# Nanobody substitutions at a glutamate-centred site on a 4'-phosphopantetheinyl transferase domain

A helical glutamate, cradled by the backbone of the nanobody's CDR2 loop, was the most distinctive residue of this site on a 4'-phosphopantetheinyl transferase domain-containing protein from Eubacteriales. All structures and binding changes described here came from a computational model's assessment of each interface, and none was measured.

Target sequence: MVDSQMRGFIRQFTEKEIEEVLKQENQYIAFAKRFSLKEAVYKSLHTFEGIRSFQEIEILTDSNGILFVSLYGRIKEIADKNGISQILLSVSYERDTIVSMAFAE

Starting nanobody: EVQLVESGGGVVQPGGSLRLSCAASGFSISGYVMSWVRQAPGKGPEWVSSIFRSGTVKLYADSVKGRFTISRDNSKNTLYLQMNSLRPEDTALYYCARDAFFFFDDYFDYSSQGTLVTVSS

Co-folded model of the target and the binder:
Amino acid sequence: MVDSQMRGFIRQFTEKEIEEVLKQENQYIAFAKRFSLKEAVYKSLHTFEGIRSFQEIEILTDSNGILFVSLYGRIKEIADKNGISQILLSVSYERDTIVSMAFAE
Amino acid sequence: EVQLVESGGGVVQPGGSLRLSCAASGFSISGYVMSWVRQAPGKGPEWVSSIFRSGTVKLYADSVKGRFTISRDNSKNTLYLQMNSLRPEDTALYYCARDAFFFFDDYFDYSSQGTLVTVSS
Repeated sequence: MVDSQMRGFIRQFTEKEIEEVLKQENQYIAFAKRFSLKEAVYKSLHTFEGIRSFQEIEILTDSNGILFVSLYGRIKEIADKNGISQILLSVSYERDTIVSMAFAE
Repeated sequence: EVQLVESGGGVVQPGGSLRLSCAASGFSISGYVMSWVRQAPGKGPEWVSSIFRSGTVKLYADSVKGRFTISRDNSKNTLYLQMNSLRPEDTALYYCARDAFFFFDDYFDYSSQGTLVTVSS
């Protein structure tokens, strides 16, 4: 059953993110890691304006298997206005806990 | 001006099929998640289906899964709902909507007027 909470959560991810996660061995952890990273990225920008959805903060894996972030929409405008050229990501998973960090520079 | 205009409703016997169309103007549907919503007489709105921007991710209410298929043609700026194996409980006013997102909640900032689908023998 796709209830409103599940629909709301899935809609925080782009189609590309969903496609990547569905290939993962543990899809739940893969979604949780990306969601946690989206939260960390948002906090690193020190703003509460202009975002309606975490789809604007896309977390994907590059050709070397390293997670990276792409910004879209209003959040990209905010990052550009503040001169942010890159965001470095870190995530770990231990004992049912995800620790994520984002460093905007 | 943003407009959504649907068509394809009508009267059909149980087990029959209908295809709804929703033509958008004033914006490109390619930038939005699009949805179908229905409202049966005397009841509140019920979400039916949503389709993500490129069409590779589709979501359905359990009540219609396996019977209804949502699709989009971004080049024609049009959304579709193929309804098969129709049942009397599918009788409702069907309308399409643009999802503007509000965190975890649906937020349909524009919707069509609706087309009546009646399933009766």

Numbering is sequential along each chain rather than by an antibody scheme, and residues belong to the nanobody unless assigned to the target. Initially, the backbone of residues 54–57 hydrogen-bonded to that glutamate, target E15. In CDR3, D99 formed a salt bridge with target R11, and D106 with target R7 and R11. Each variant was compared with the baseline, the best design up to that point.

## R53Y/F101Y

R53Y/F101Y was predicted to impair binding and was dropped. R53 had hydrogen-bonded to target Q55, while F101 lay against target R11, S53 and Q55. Both substitutions thus altered the surroundings of one glutamine, but the variant could not be placed reliably, and neither could be blamed alone.

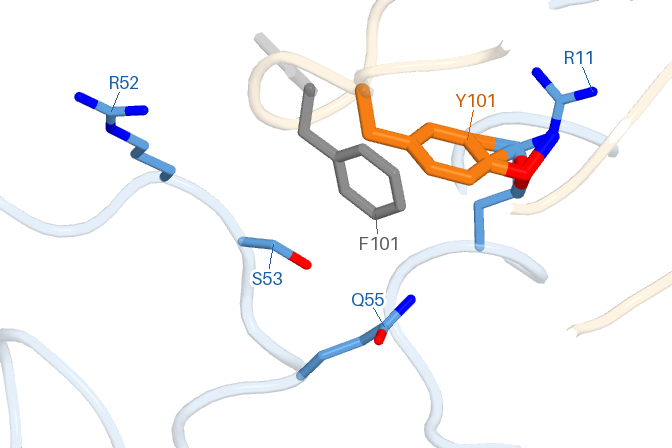
F101Y beside target R11, R52, S53 and Q55, with the old side chain gray, the new one orange and target residues blue. Throughout, dashed lines are the polar contacts of just the one model drawn; only those that persist from model to model count as bonds in the text.

## T56F/F103L

The T56F/F103L variant was predicted to bind worse, so the baseline stood. Phenylalanine lacks the hydroxyl through which T56 had bonded to target E15 and E19, a plausible cost. However, the new pose was uncertain, and F103L may also have contributed.

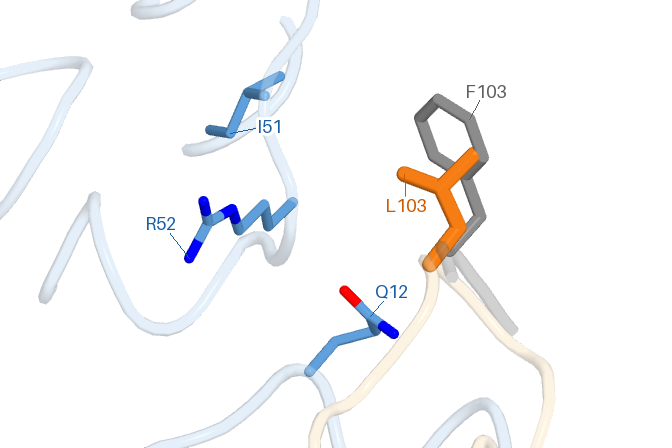
F103L near target Q12, I51 and R52.

## F103H

F103H was predicted to destabilize the complex and was not kept. The backbone of F103 had hydrogen-bonded to target Q12 and to the main chain of target R52. Histidine could in principle do the same, so these contacts did not explain the loss, and no dependable new pose emerged.

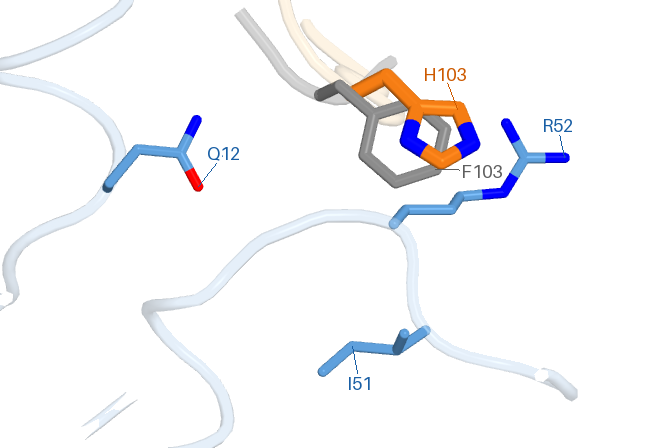
F103H overlaid on the baseline pose, with target Q12, I51 and R52.

## F103Q

Substitution F103Q was predicted to be harmful and was discarded. Its binding geometry was unresolved. Glutamine and histidine are both more polar than phenylalanine, which suggested that this position benefited from a nonpolar side chain.

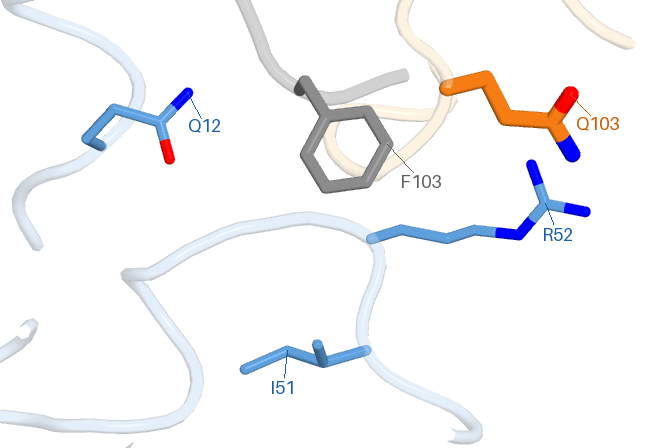
F103Q superimposed on the baseline pose beside target Q12, I51 and R52.

## V57R/Y107Q

Together, V57R/Y107Q were predicted to impair binding, leaving the baseline unchanged. V57 had rested against target E15 and I18, whereas Y107 only grazed target R52. A long, charged arginine may have suited the isoleucine contact poorly, although no reliable pose or single substitution tested that idea.

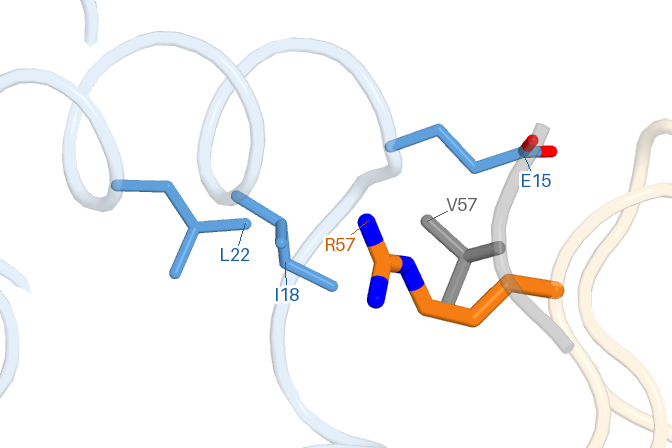
V57R with target E15, I18 and L22.

## S54N

S54N was predicted to be harmless but offered no gain and was not adopted. Asparagine kept the backbone bond to target E15 and replaced serine's side-chain hydrogen bond with packing, while V57 lost its backbone bond to the same glutamate. The serine hydroxyl therefore appeared dispensable.

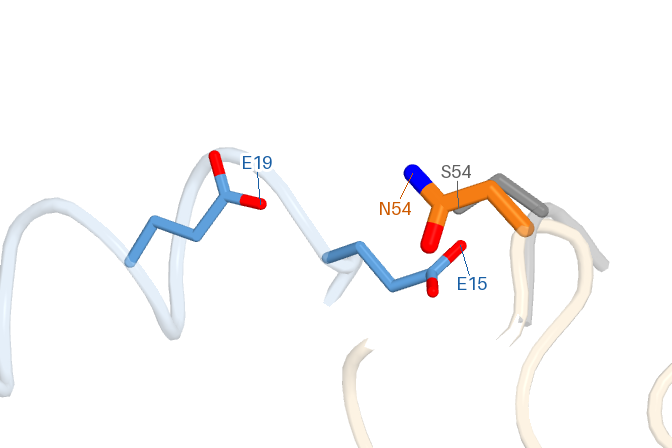
S54N beside target E15 and E19.

## F103P

With F103P, the nanobody was predicted to bind worse, and the baseline was retained. Proline lacks an amide hydrogen and restricts the main chain, so it may have disrupted the backbone bonds from F103 to target Q12 and R52. The modelled pose was too uncertain to confirm this.

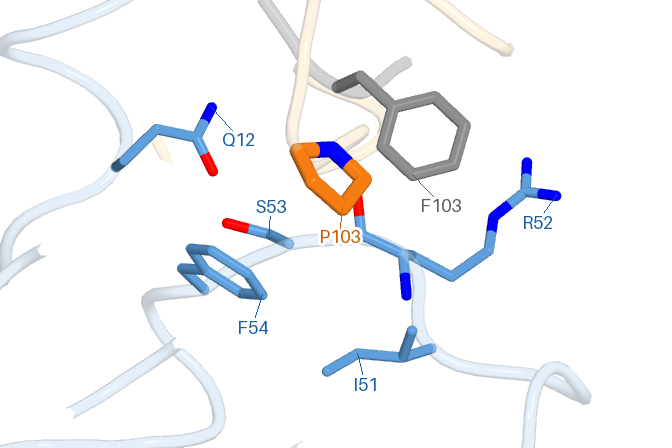
F103P among target Q12, I51, R52, S53 and F54.

## V57L/D105P

The pair V57L/D105P was predicted to destabilize the complex and was set aside. V57 had fitted against target E15 and I18, and D105 had only brushed target R11. Without a trustworthy pose, a poorly fitting leucine could not be distinguished from a proline-induced change in CDR3.

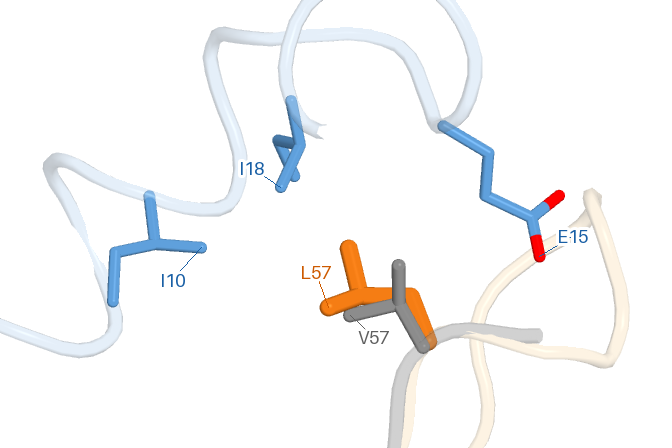
V57L from V57L/D105P, laid onto the baseline pose with target I10, E15 and I18.

## V57L/A100E

V57L/A100E was predicted to be harmful and was not carried forward. A100 had made marginal contact with target R52, and the new contacts could not be established. The recurring losses hinted that compact valine suited position 57, but each involved a second substitution.

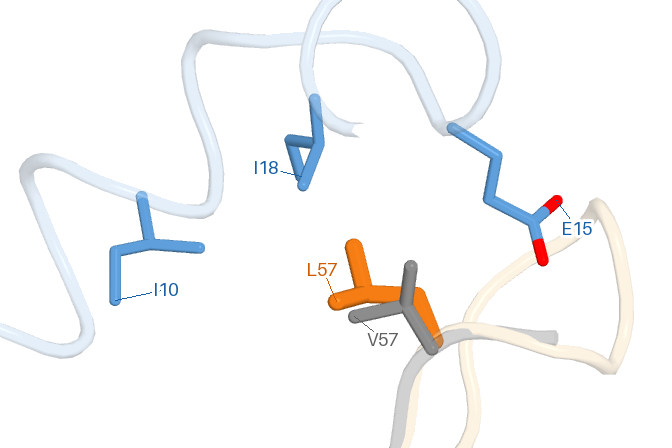
V57L from V57L/A100E, laid onto the baseline pose with target I10, E15 and I18.

## R53P/F101L/D105E

Combining R53P/F101L/D105E was predicted to impair binding, so the starting design remained the baseline. Proline removed the side chain that had bonded to target Q55, and leucine replaced the ring lying against target R11, S53 and Q55. D105 had been peripheral. The pose was indeterminate and the effects inseparable.

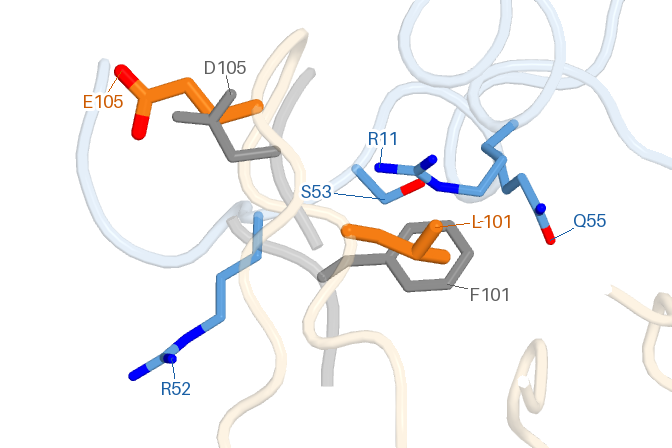
F101L and D105E near target R11, R52, S53 and Q55.

## S54R

S54R was predicted to improve binding and entered the baseline. Like asparagine, arginine preserved the backbone bond to target E15 and exchanged the hydroxyl bond for packing. Since asparagine had been neutral in effect, the benefit may have come from positive charge near the glutamate, although no salt bridge was seen.

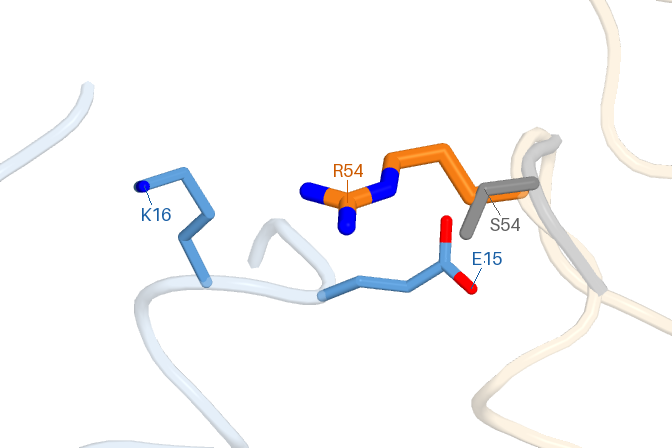
S54R beside target E15 and K16.

## R53P/R54S

The R53P/R54S variant was predicted to bind worse and was rejected. In the baseline, the backbones of both residues had bonded to target E15. The variant, which lacked a reliable pose, undid the favorable arginine and removed the amide hydrogen at position 53; either could have mattered.

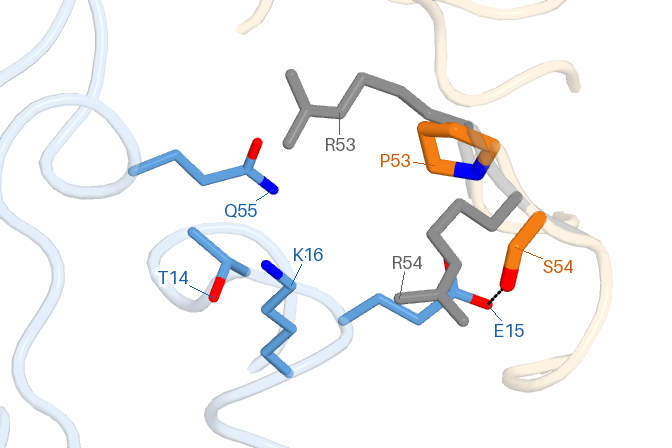
R53P and R54S with target T14, E15, K16 and Q55.

## R53Q

R53Q was predicted to stabilize the complex and was carried forward. The backbone bond to target E15 persisted, and F52 lost its packing against target I10, so the contacts did not account for the gain. Unlike proline, glutamine at least preserved a backbone donor.

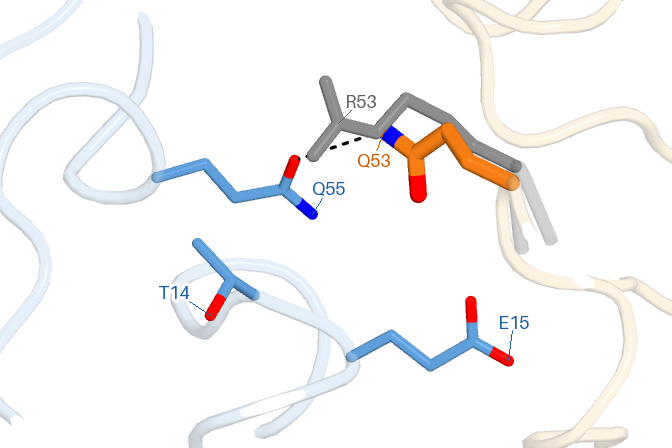
R53Q near target T14, E15 and Q55.

## F52W/T56S/F101L

F52W/T56S/F101L was predicted to be helpful and became the baseline. W52 retained contact with target R11, E15 and I18, reached target I10, and hydrogen-bonded to the backbone of target F13, as an indole can and a phenyl ring cannot. S56 kept the hydroxyl bonds to target E15 and E19, while L101 packed only against target Q55. Tryptophan offered the likeliest explanation, but was not tested alone.

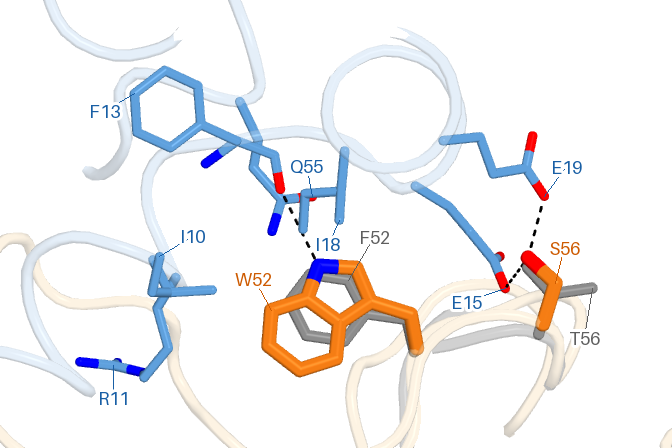
F52W and T56S among target I10, R11, F13, E15, I18 and E19.

## S28T/V33I/A100S/F104G

The variant S28T/V33I/A100S/F104G was predicted to bind better, and all four substitutions were kept. The larger I33 packed against target R11, the S100 backbone bonded to target R52, and position 28 still had no stable contact. G104 gave up phenylalanine's packing against target G8, F9 and F35 for a backbone bond to target R11.

Nearby, F103 lost its backbone bond to target Q12, and D106 lost its salt bridge to target R11 while gaining packing against target R7. These shifts suggested that CDR3 had rearranged, perhaps aided by glycine's flexibility.

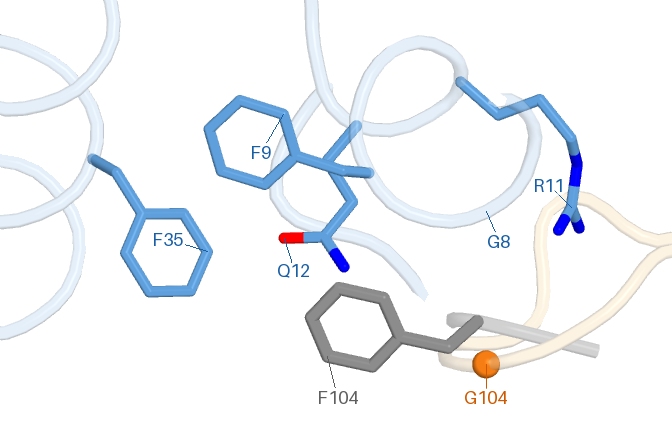
F104G with target G8, F9, R11, Q12 and F35.

## I33W/F102Y

I33W/F102Y was predicted to impair binding severely and was discarded. W33 still lay against target R11, and Y102 retained its predecessor's contacts while adding a main-chain bond to target R52. Only the packing of D106 against target R7 was lost. Added bulk may have strained the fit, but the contacts did not explain so large a decline.

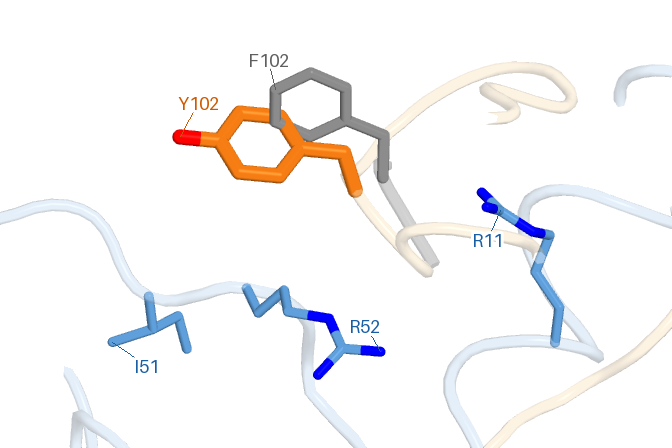
F102Y beside target R11, I51 and R52.

## F102G/F103P

Jointly, F102G/F103P were predicted to stabilize the complex, giving a new baseline. G102 lost the ring's contact with target R52, but its backbone now bonded to target Q12 as well as R11. Packing at position 103 moved from target Q12, S53 and F54 to the nonpolar target pair I51 and F54. Y107 bonded to the backbone of target S4 and settled against target G8 and R11, while the S100 and G104 backbone bonds and D106 packing disappeared.

F103P alone had been predicted to harm the starting design. Here, F103 had already lost its backbone bonds, and flanking glycines may have accommodated the rigid proline.

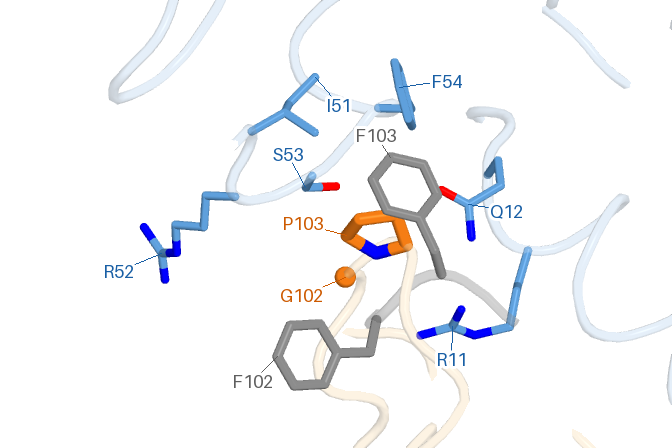
F102G and F103P among target R11, Q12, I51, R52, S53 and F54.

## Y107T

Y107T was predicted to leave binding about the same, and tyrosine was retained. Threonine maintained packing against target R11 and replaced the contacts with target S4 and G8 with a hydrogen bond to target R7, apparently an even exchange.

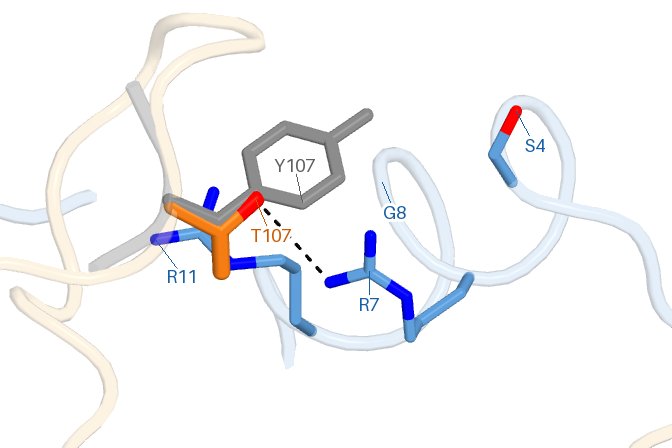
Y107T near target S4, R7, G8 and R11.

## S56R/V57N/D99Y/G102Q

S56R/V57N/D99Y/G102Q was predicted to destabilize the complex greatly and was rejected. It removed the hydroxyl bonded to target E15 and E19, the valine against target I18, the carboxylate paired with target R11, and a flexible glycine. Any of these might have contributed, and no credible pose was obtained.

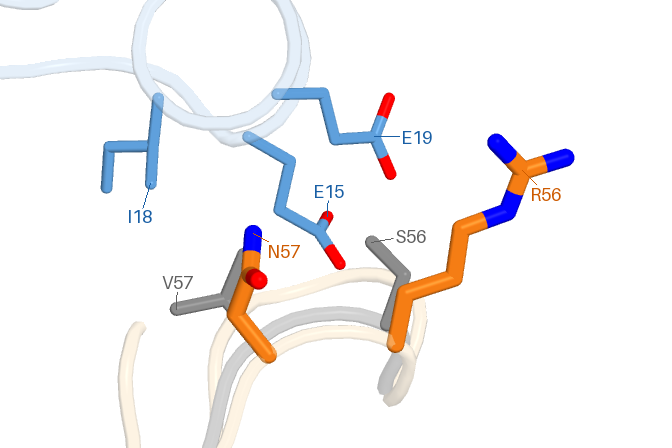
S56R and V57N overlaid on the baseline pose, with target E15, I18 and E19.

## The resulting design and the target's preferences

The best design carried S28T/V33I/F52W/R53Q/S54R/T56S/A100S/F101L/F102G/F103P/F104G. It was predicted to bind far better than the starting nanobody, with a confidently modelled interface.

Final sequence: EVQLVESGGGVVQPGGSLRLSCAASGFTISGYIMSWVRQAPGKGPEWVSSIWQRGSVKLYADSVKGRFTISRDNSKNTLYLQMNSLRPEDTALYYCARDSLGPGDDYFDYSSQGTLVTVSS

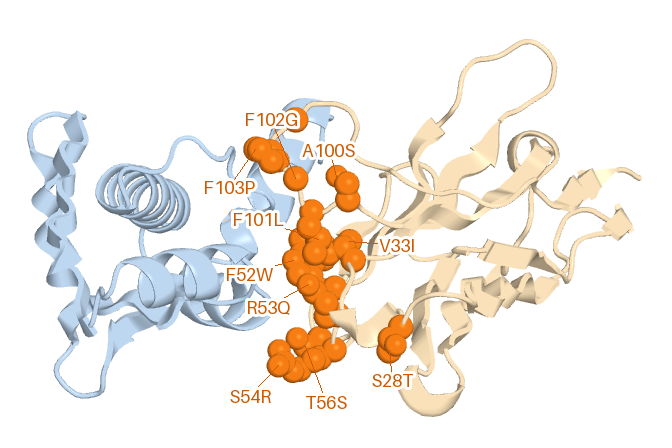
The whole final complex, with the target pale blue, the nanobody pale orange and side chains differing from the start as orange spheres.

The predictions favored a CDR2 whose backbone at positions 53–56 surrounded target E15, with glutamine at 53 and arginine at 54, each supported by a single substitution. Combined substitutions pointed to tryptophan at 52, a small hydroxyl side chain at 56 for target E15 and E19, and valine at 57 against target I18.

Around target R11, the favored design placed isoleucine at 33, aspartate at 99 and serine at 100, with tyrosine or threonine serving similarly at 107. A glycine-proline-glycine segment at 102–104 offered backbone bonds to target R11 and Q12 and a nonpolar ring to target I51 and F54. The predictions disfavored histidine or glutamine at 103, and proline there within the original phenylalanine-rich loop. On evidence from combinations only, they also argued against proline at 53, replacing V57 or D99, and extra bulk at 33 and 102.